The target was a helix-turn-helix domain-containing protein from Bacillus, with the sequence: MSNAEGLRVLVDIDDLPTHQQIRVKRVAEGLTQTHLVELLGLPNVPFLSYIETGAKPIPKWLETGMKRYLYEEVYKDGQLQKNVD

The starting binder was a nanobody (VHH), numbered sequentially along its chain: EVQLVESGGGLVKPGGSLRLSCAASGFAVSSLKMAWFRQAPGKEREFVSAILKSGITFYADSVKGRFTISRDNAKNSLYLQMNSLRAEDTAVYYCAAMRGFEVSIRLASSWSYWGQGTLVTVSS

A model of the two together, with the target as the first chain:
Amino acid sequence: MSNAEGLRVLVDIDDLPTHQQIRVKRVAEGLTQTHLVELLGLPNVPFLSYIETGAKPIPKWLETGMKRYLYEEVYKDGQLQKNVD
Amino acid sequence: EVQLVESGGGLVKPGGSLRLSCAASGFAVSSLKMAWFRQAPGKEREFVSAILKSGITFYADSVKGRFTISRDNAKNSLYLQMNSLRAEDTAVYYCAAMRGFEVSIRLASSWSYWGQGTLVTVSS
Repeated sequence: MSNAEGLRVLVDIDDLPTHQQIRVKRVAEGLTQTHLVELLGLPNVPFLSYIETGAKPIPKWLETGMKRYLYEEVYKDGQLQKNVD
Repeated sequence: EVQLVESGGGLVKPGGSLRLSCAASGFAVSSLKMAWFRQAPGKEREFVSAILKSGITFYADSVKGRFTISRDNAKNSLYLQMNSLRAEDTAVYYCAAMRGFEVSIRLASSWSYWGQGTLVTVSS
């Protein structure tokens, strides 16, 4: 059951540290850092970059939005796909 | 081979409680994302609750505070404790499992493995 579609076969996102999950999902779903900054209400791109590299921890105030972004929202070419609760 | 078998459904009065079980085989319950969905007559399957490999949990707004998802690694089982049951909770409840990313846990189409369901009826 091998999958020839690149890195998706190599890693389950849940197995990565959270900071890597953020970056992997963003790139895979076609979002720029600027766009994710806007979606999560972050102060600027360098702030996101420090979080994605693990140089800064995810602050408490961001945890709810990050949990929603990581696990409940799906983007295709930067566009939020239809989701139902 | 992955298999999921739900049990514990039945008839219960409003305000009552019921605990659903999902026995897993072919994988460890801690190694996949797992969820409960439900389907009322004439409606589409809807998300109830999920638990990630890390233990982080999610609940539909309609069940928050009343339902609790959990797992027991020794029994290789997933559970749904349902309290303060209401008539609108009447449905067939399904256990589900998946791996992967770039999918929403709230969408039934994201889930790869399903049980056959157990009926819960909440009636006076």

All structures and binding outcomes were predicted by computation, and none was measured.

The predicted effect of S104->W on binding was negative. In the starting design, this CDR3 serine lay against target E72 and hydrogen-bonded to its backbone. With tryptophan, the binder could not be placed reliably, suggesting that the large ring did not fit a site suited to a small polar group.

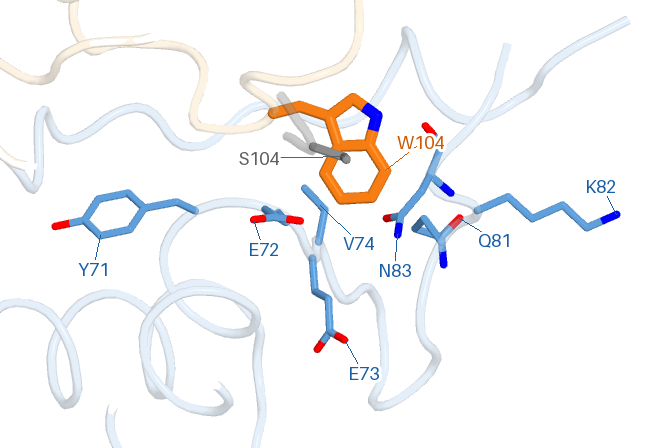
S104->W, with the old side chain in gray, the new one in orange, and target residues including Y71, E72 and N83 in blue. Only one of the repeated predictions is pictured each time, with dashes for its possible hydrogen bonds; the discussion ignores those that don't recur across predictions.

The modelled grip of the F58->Y variant on the target loosened. F58, in CDR2, had rested against target K67, Y71 and E72, whereas the variant had no well-defined binding mode. Tyrosine adds only a hydroxyl, so the site probably lacked either room or a partner for that group.

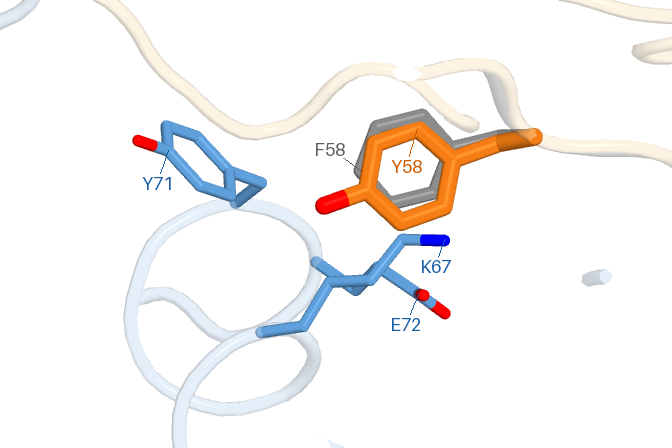
F58->Y overlaid on the starting pose, with target K67, Y71 and E72.

The K33->N variant was expected to bind more weakly than the current lead, still the starting design. The CDR1 lysine had formed a salt bridge with target D14, and no dependable complex emerged without it. Asparagine, shorter and uncharged, presumably could not replace that pairing.

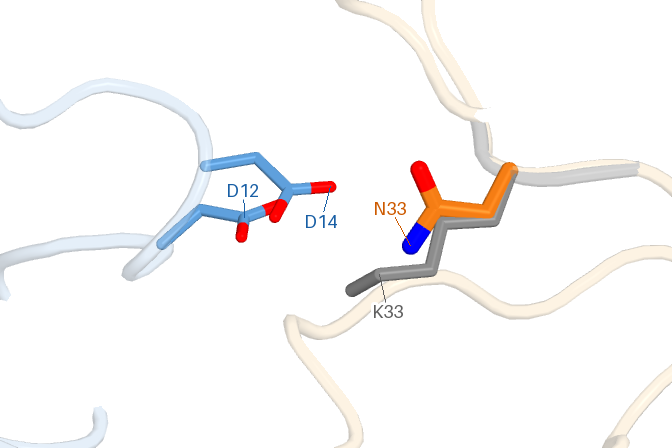
K33->N overlaid on the starting pose, with target D12 and D14.

The computed effect of I56->M on binding was neutral. Isoleucine at this CDR2 position contacted target K67, and methionine reached Y71 as well. The extra contact may have been offset by the cost of ordering a more flexible side chain. Isoleucine was retained.

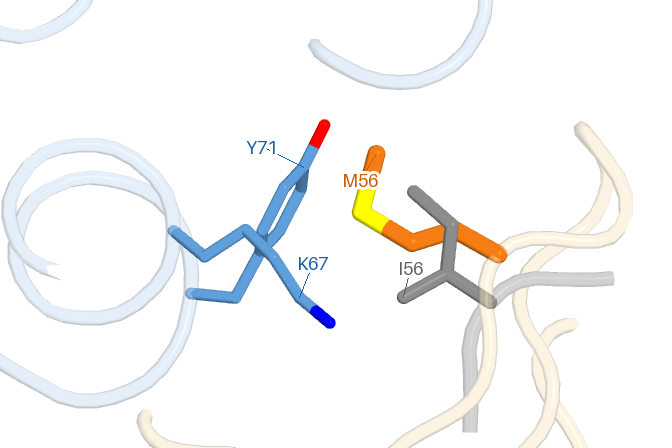
I56->M beside target K67 and Y71.

With L52->F, the binder's predicted hold on the target weakened. The CDR2 leucine had sat against target Y71, but the phenylalanine variant gave no trustworthy arrangement. Although aromatic rings can stack favorably, the space beside Y71 was probably too tight for a larger residue.

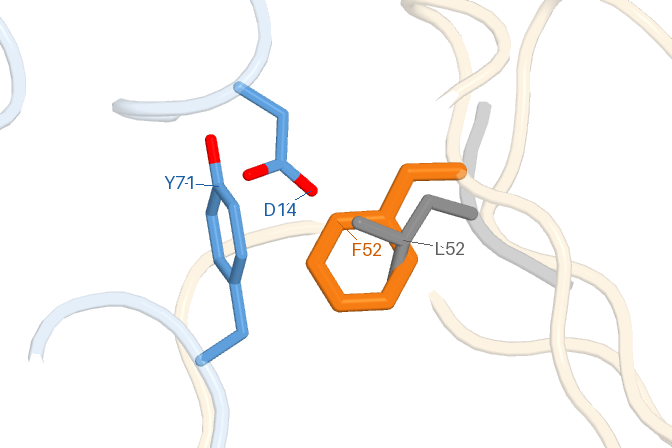
L52->F with target D14 and Y71.

Weaker binding than the current lead was predicted for F58->E. The phenylalanine's packing against target K67, Y71 and E72 gave way to an uncertain placement. Glutamate might have paired with K67, but it removed the ring and brought a negative charge near E72. Both mutations at this position pointed to a preference for a nonpolar side chain.

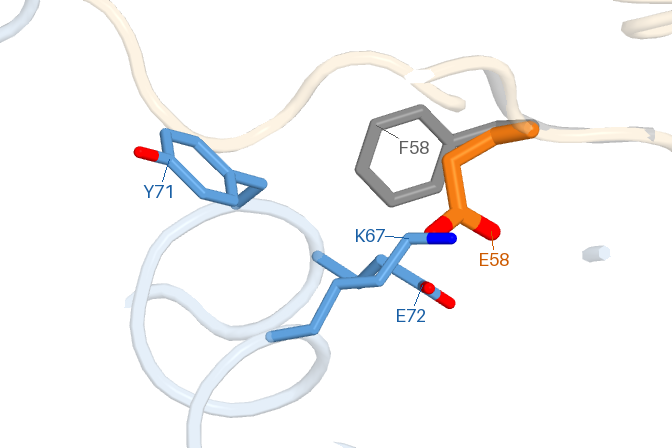
F58->E superimposed on the starting pose, with target K67, Y71 and E72.

K53->Y had a negative effect on modelled binding. This CDR2 lysine had made salt bridges to target D12 and D15, and the variant could not be positioned with confidence. A neutral aromatic residue was likely a poor substitute for a positive charge facing these aspartates.

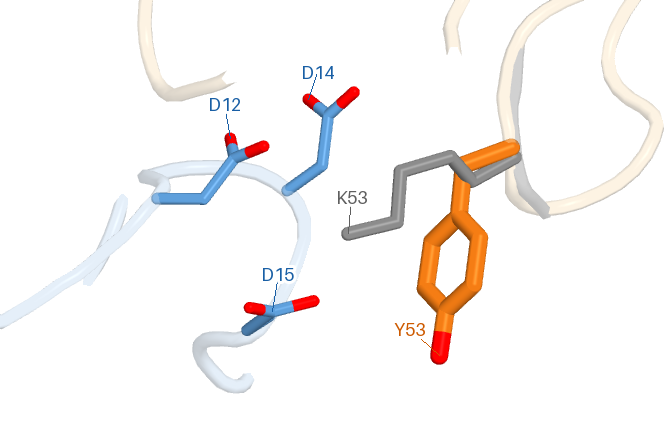
K53->Y superimposed on the starting pose, with target D12, D14 and D15.

The grip of the S109->E variant was predicted to loosen. S109, in CDR3, had no consistent contact with the target, yet glutamate left the binding mode unresolved. No lost contact explained this, although repulsion from the target's acidic C-terminus was one possibility.

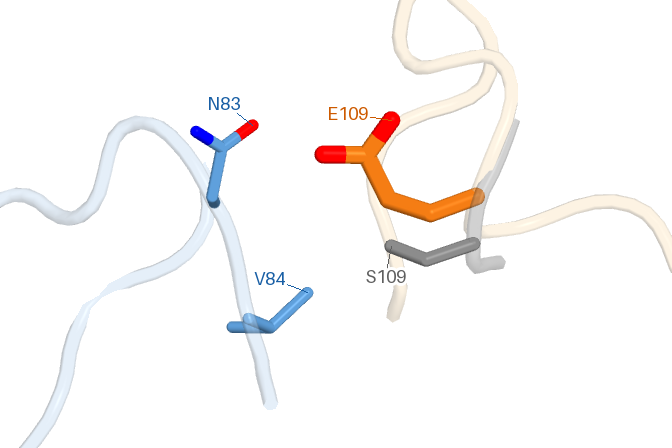
S109->E near target N83 and V84.

The S104->D variant was expected to show weaker binding than the current lead. Serine's hydrogen bond to the backbone of target E72 had no identifiable replacement, since the variant yielded no convincing complex. Aspartate is fairly small, but it lacks a hydroxyl donor and would put its charge beside a glutamate. Together with the tryptophan result, this suggested that both size and chemistry were constrained.

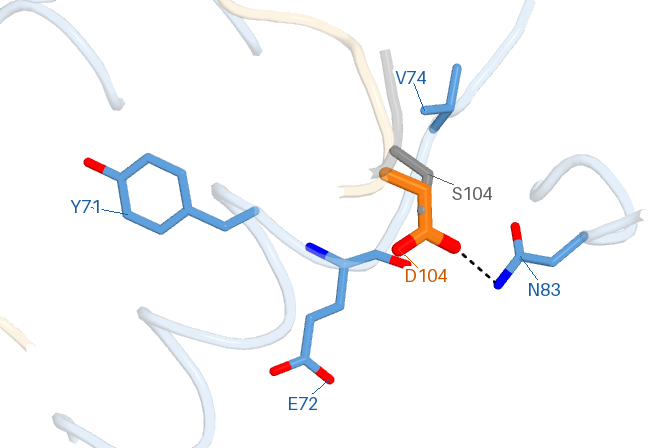
S104->D among target Y71, E72, V74 and N83.

The predicted effect of E102->L on binding was strongly positive. The CDR3 glutamate had only grazed target A28, E29 and V74, whereas leucine settled against the helical residues K25 and E29. The mutation plausibly relieved repulsion from E29 while covering the aliphatic parts of these charged side chains. Further along the loop, binder L107 gained packing against target D85, and binder S109 a hydrogen bond to it. This variant became the current lead.

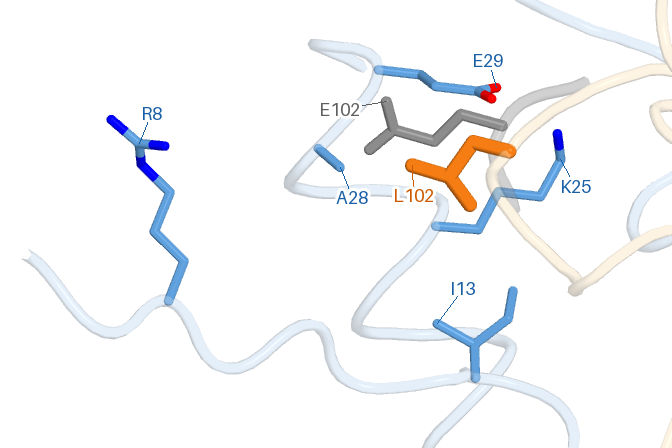
E102->L with target I13, K25, A28 and E29.

Adding T57->Q to the new lead neither tightened nor loosened its modelled grip. Both residues at this CDR2 position hydrogen-bonded to target K67 through their own backbone, which probably explained why the side chain mattered little. Threonine was kept.

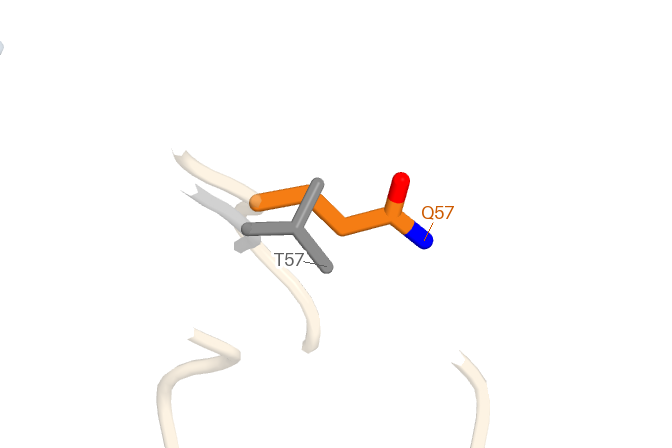
T57->Q, with no target residue near enough to be drawn.

The V103->I variant was predicted to bind more weakly than the current lead. Valine and isoleucine at this CDR3 position both made only glancing contact with target Y71 and V74, so the contacts did not account for the difference.

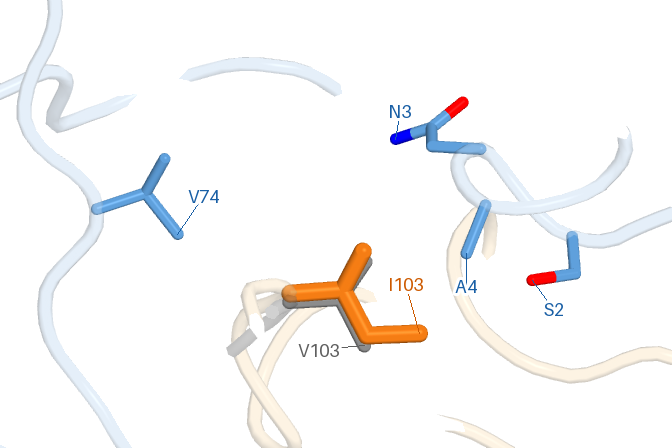
V103->I with target S2, N3, A4 and V74.

S109->H had a neutral effect on computed binding and was not carried forward. In the current lead, serine hydrogen-bonded to target D85 through both backbone and side chain, while histidine merely brushed target V84. Those bonds apparently contributed little, perhaps because chain ends tend to be mobile and solvated.

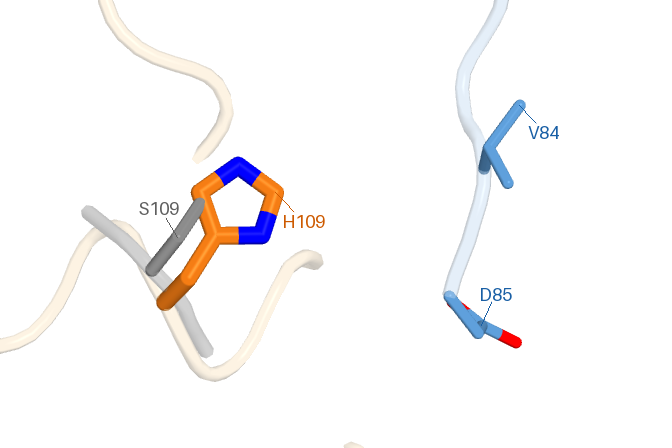
S109->H beside target V84 and D85.

The predicted grip of the F101->L variant was essentially unchanged. The CDR3 phenylalanine had skimmed target V11, and leucine made fuller contact with target I13, but neighboring binder L102 lost its packing against target E29. The gain and loss may have cancelled, and phenylalanine stayed.

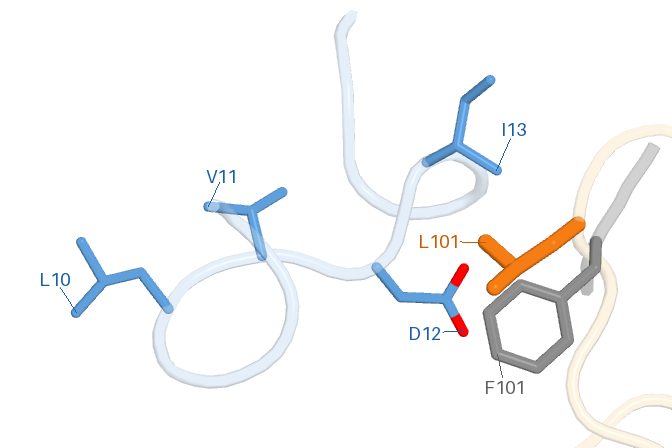
F101->L alongside target L10, V11, D12 and I13.

The L52->V variant was expected to bind more strongly than the current lead. Valine preserved the contact with target Y71, and binder K33 now also lay against that ring. Given the poorer result with phenylalanine, a smaller residue seemed to let Y71 fit more closely against the binder. The variant, carrying both E102->L and L52->V, became the current lead.

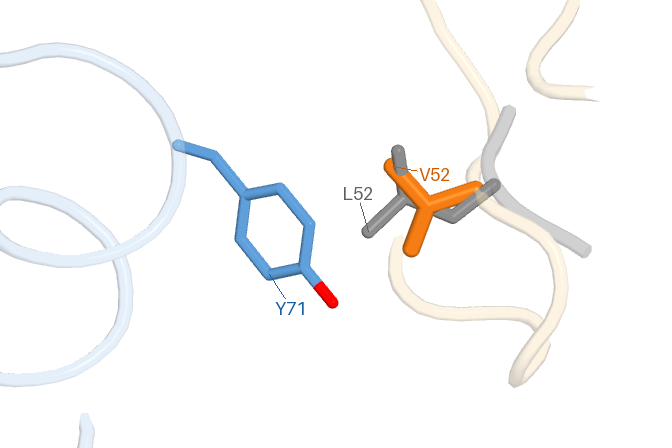
L52->V next to target Y71.

The modelled effect of K33->R on binding was positive, and the mutation was kept. Arginine maintained the salt bridge to target D14 and the contact with Y71, and added packing against D14. Its flat guanidinium group may have suited both partners while preserving the charge that asparagine had lacked. In CDR3, the backbone of G100 gained hydrogen bonds to target D12 and I13, and L102 gained contact with I13. In exchange, binder K53 lost its salt bridge to target D12, and binder F101 and L102 their packing against target I13 and E29, respectively. The benefit could therefore have come partly from this wider adjustment.

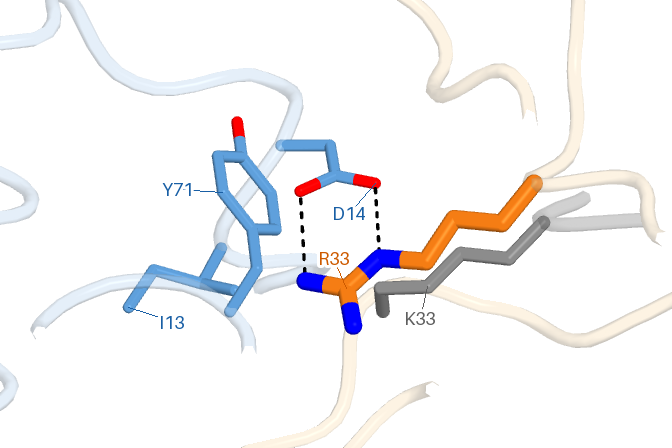
K33->R with target I13, D14 and Y71.

The best design overall combined E102->L, L52->V and K33->R. It had a confidently modelled interface and was predicted to bind far better than the starting design. Its sequence was: EVQLVESGGGLVKPGGSLRLSCAASGFAVSSLRMAWFRQAPGKEREFVSAIVKSGITFYADSVKGRFTISRDNAKNSLYLQMNSLRAEDTAVYYCAAMRGFLVSIRLASSWSYWGQGTLVTVSS

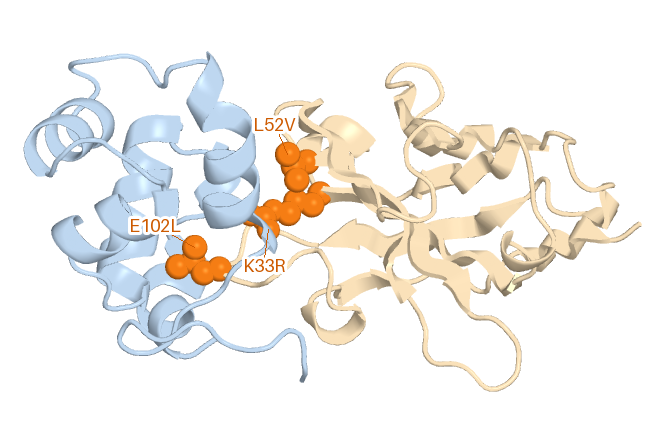
The final complex, with the target in pale blue, the binder in pale orange, and the mutated side chains R33, V52 and L102 as orange spheres.

Taken together, the predictions favored positive charge facing the target's aspartates, with binder R33 pairing with D14 and binder K53 with D15. Around target K67, Y71 and E72, they favored closely fitted nonpolar side chains: a compact valine at binder position 52, phenylalanine at 58, and either isoleucine or methionine at 56. CDR3 completed this patch with a small, neutral serine at 104, a backbone hydrogen bond from I105 to target Y71, and a salt bridge from R106 to target E72, although the last two positions were never varied. The largest predicted gain came from leucine at binder position 102, which ultimately lay against target I13 and K25, near the backbone hydrogen bonds made by binder G100.

Binder positions 57, 101 and 109 each tolerated a substitution without benefit. The predictions disfavored removing the positive charge at 33 or 53, placing large aromatic residues at 52 or 104, enlarging valine to isoleucine at 103, adding polarity at 58, and presenting acidic side chains at 102, 104 or 109 to a target surface already rich in carboxylates.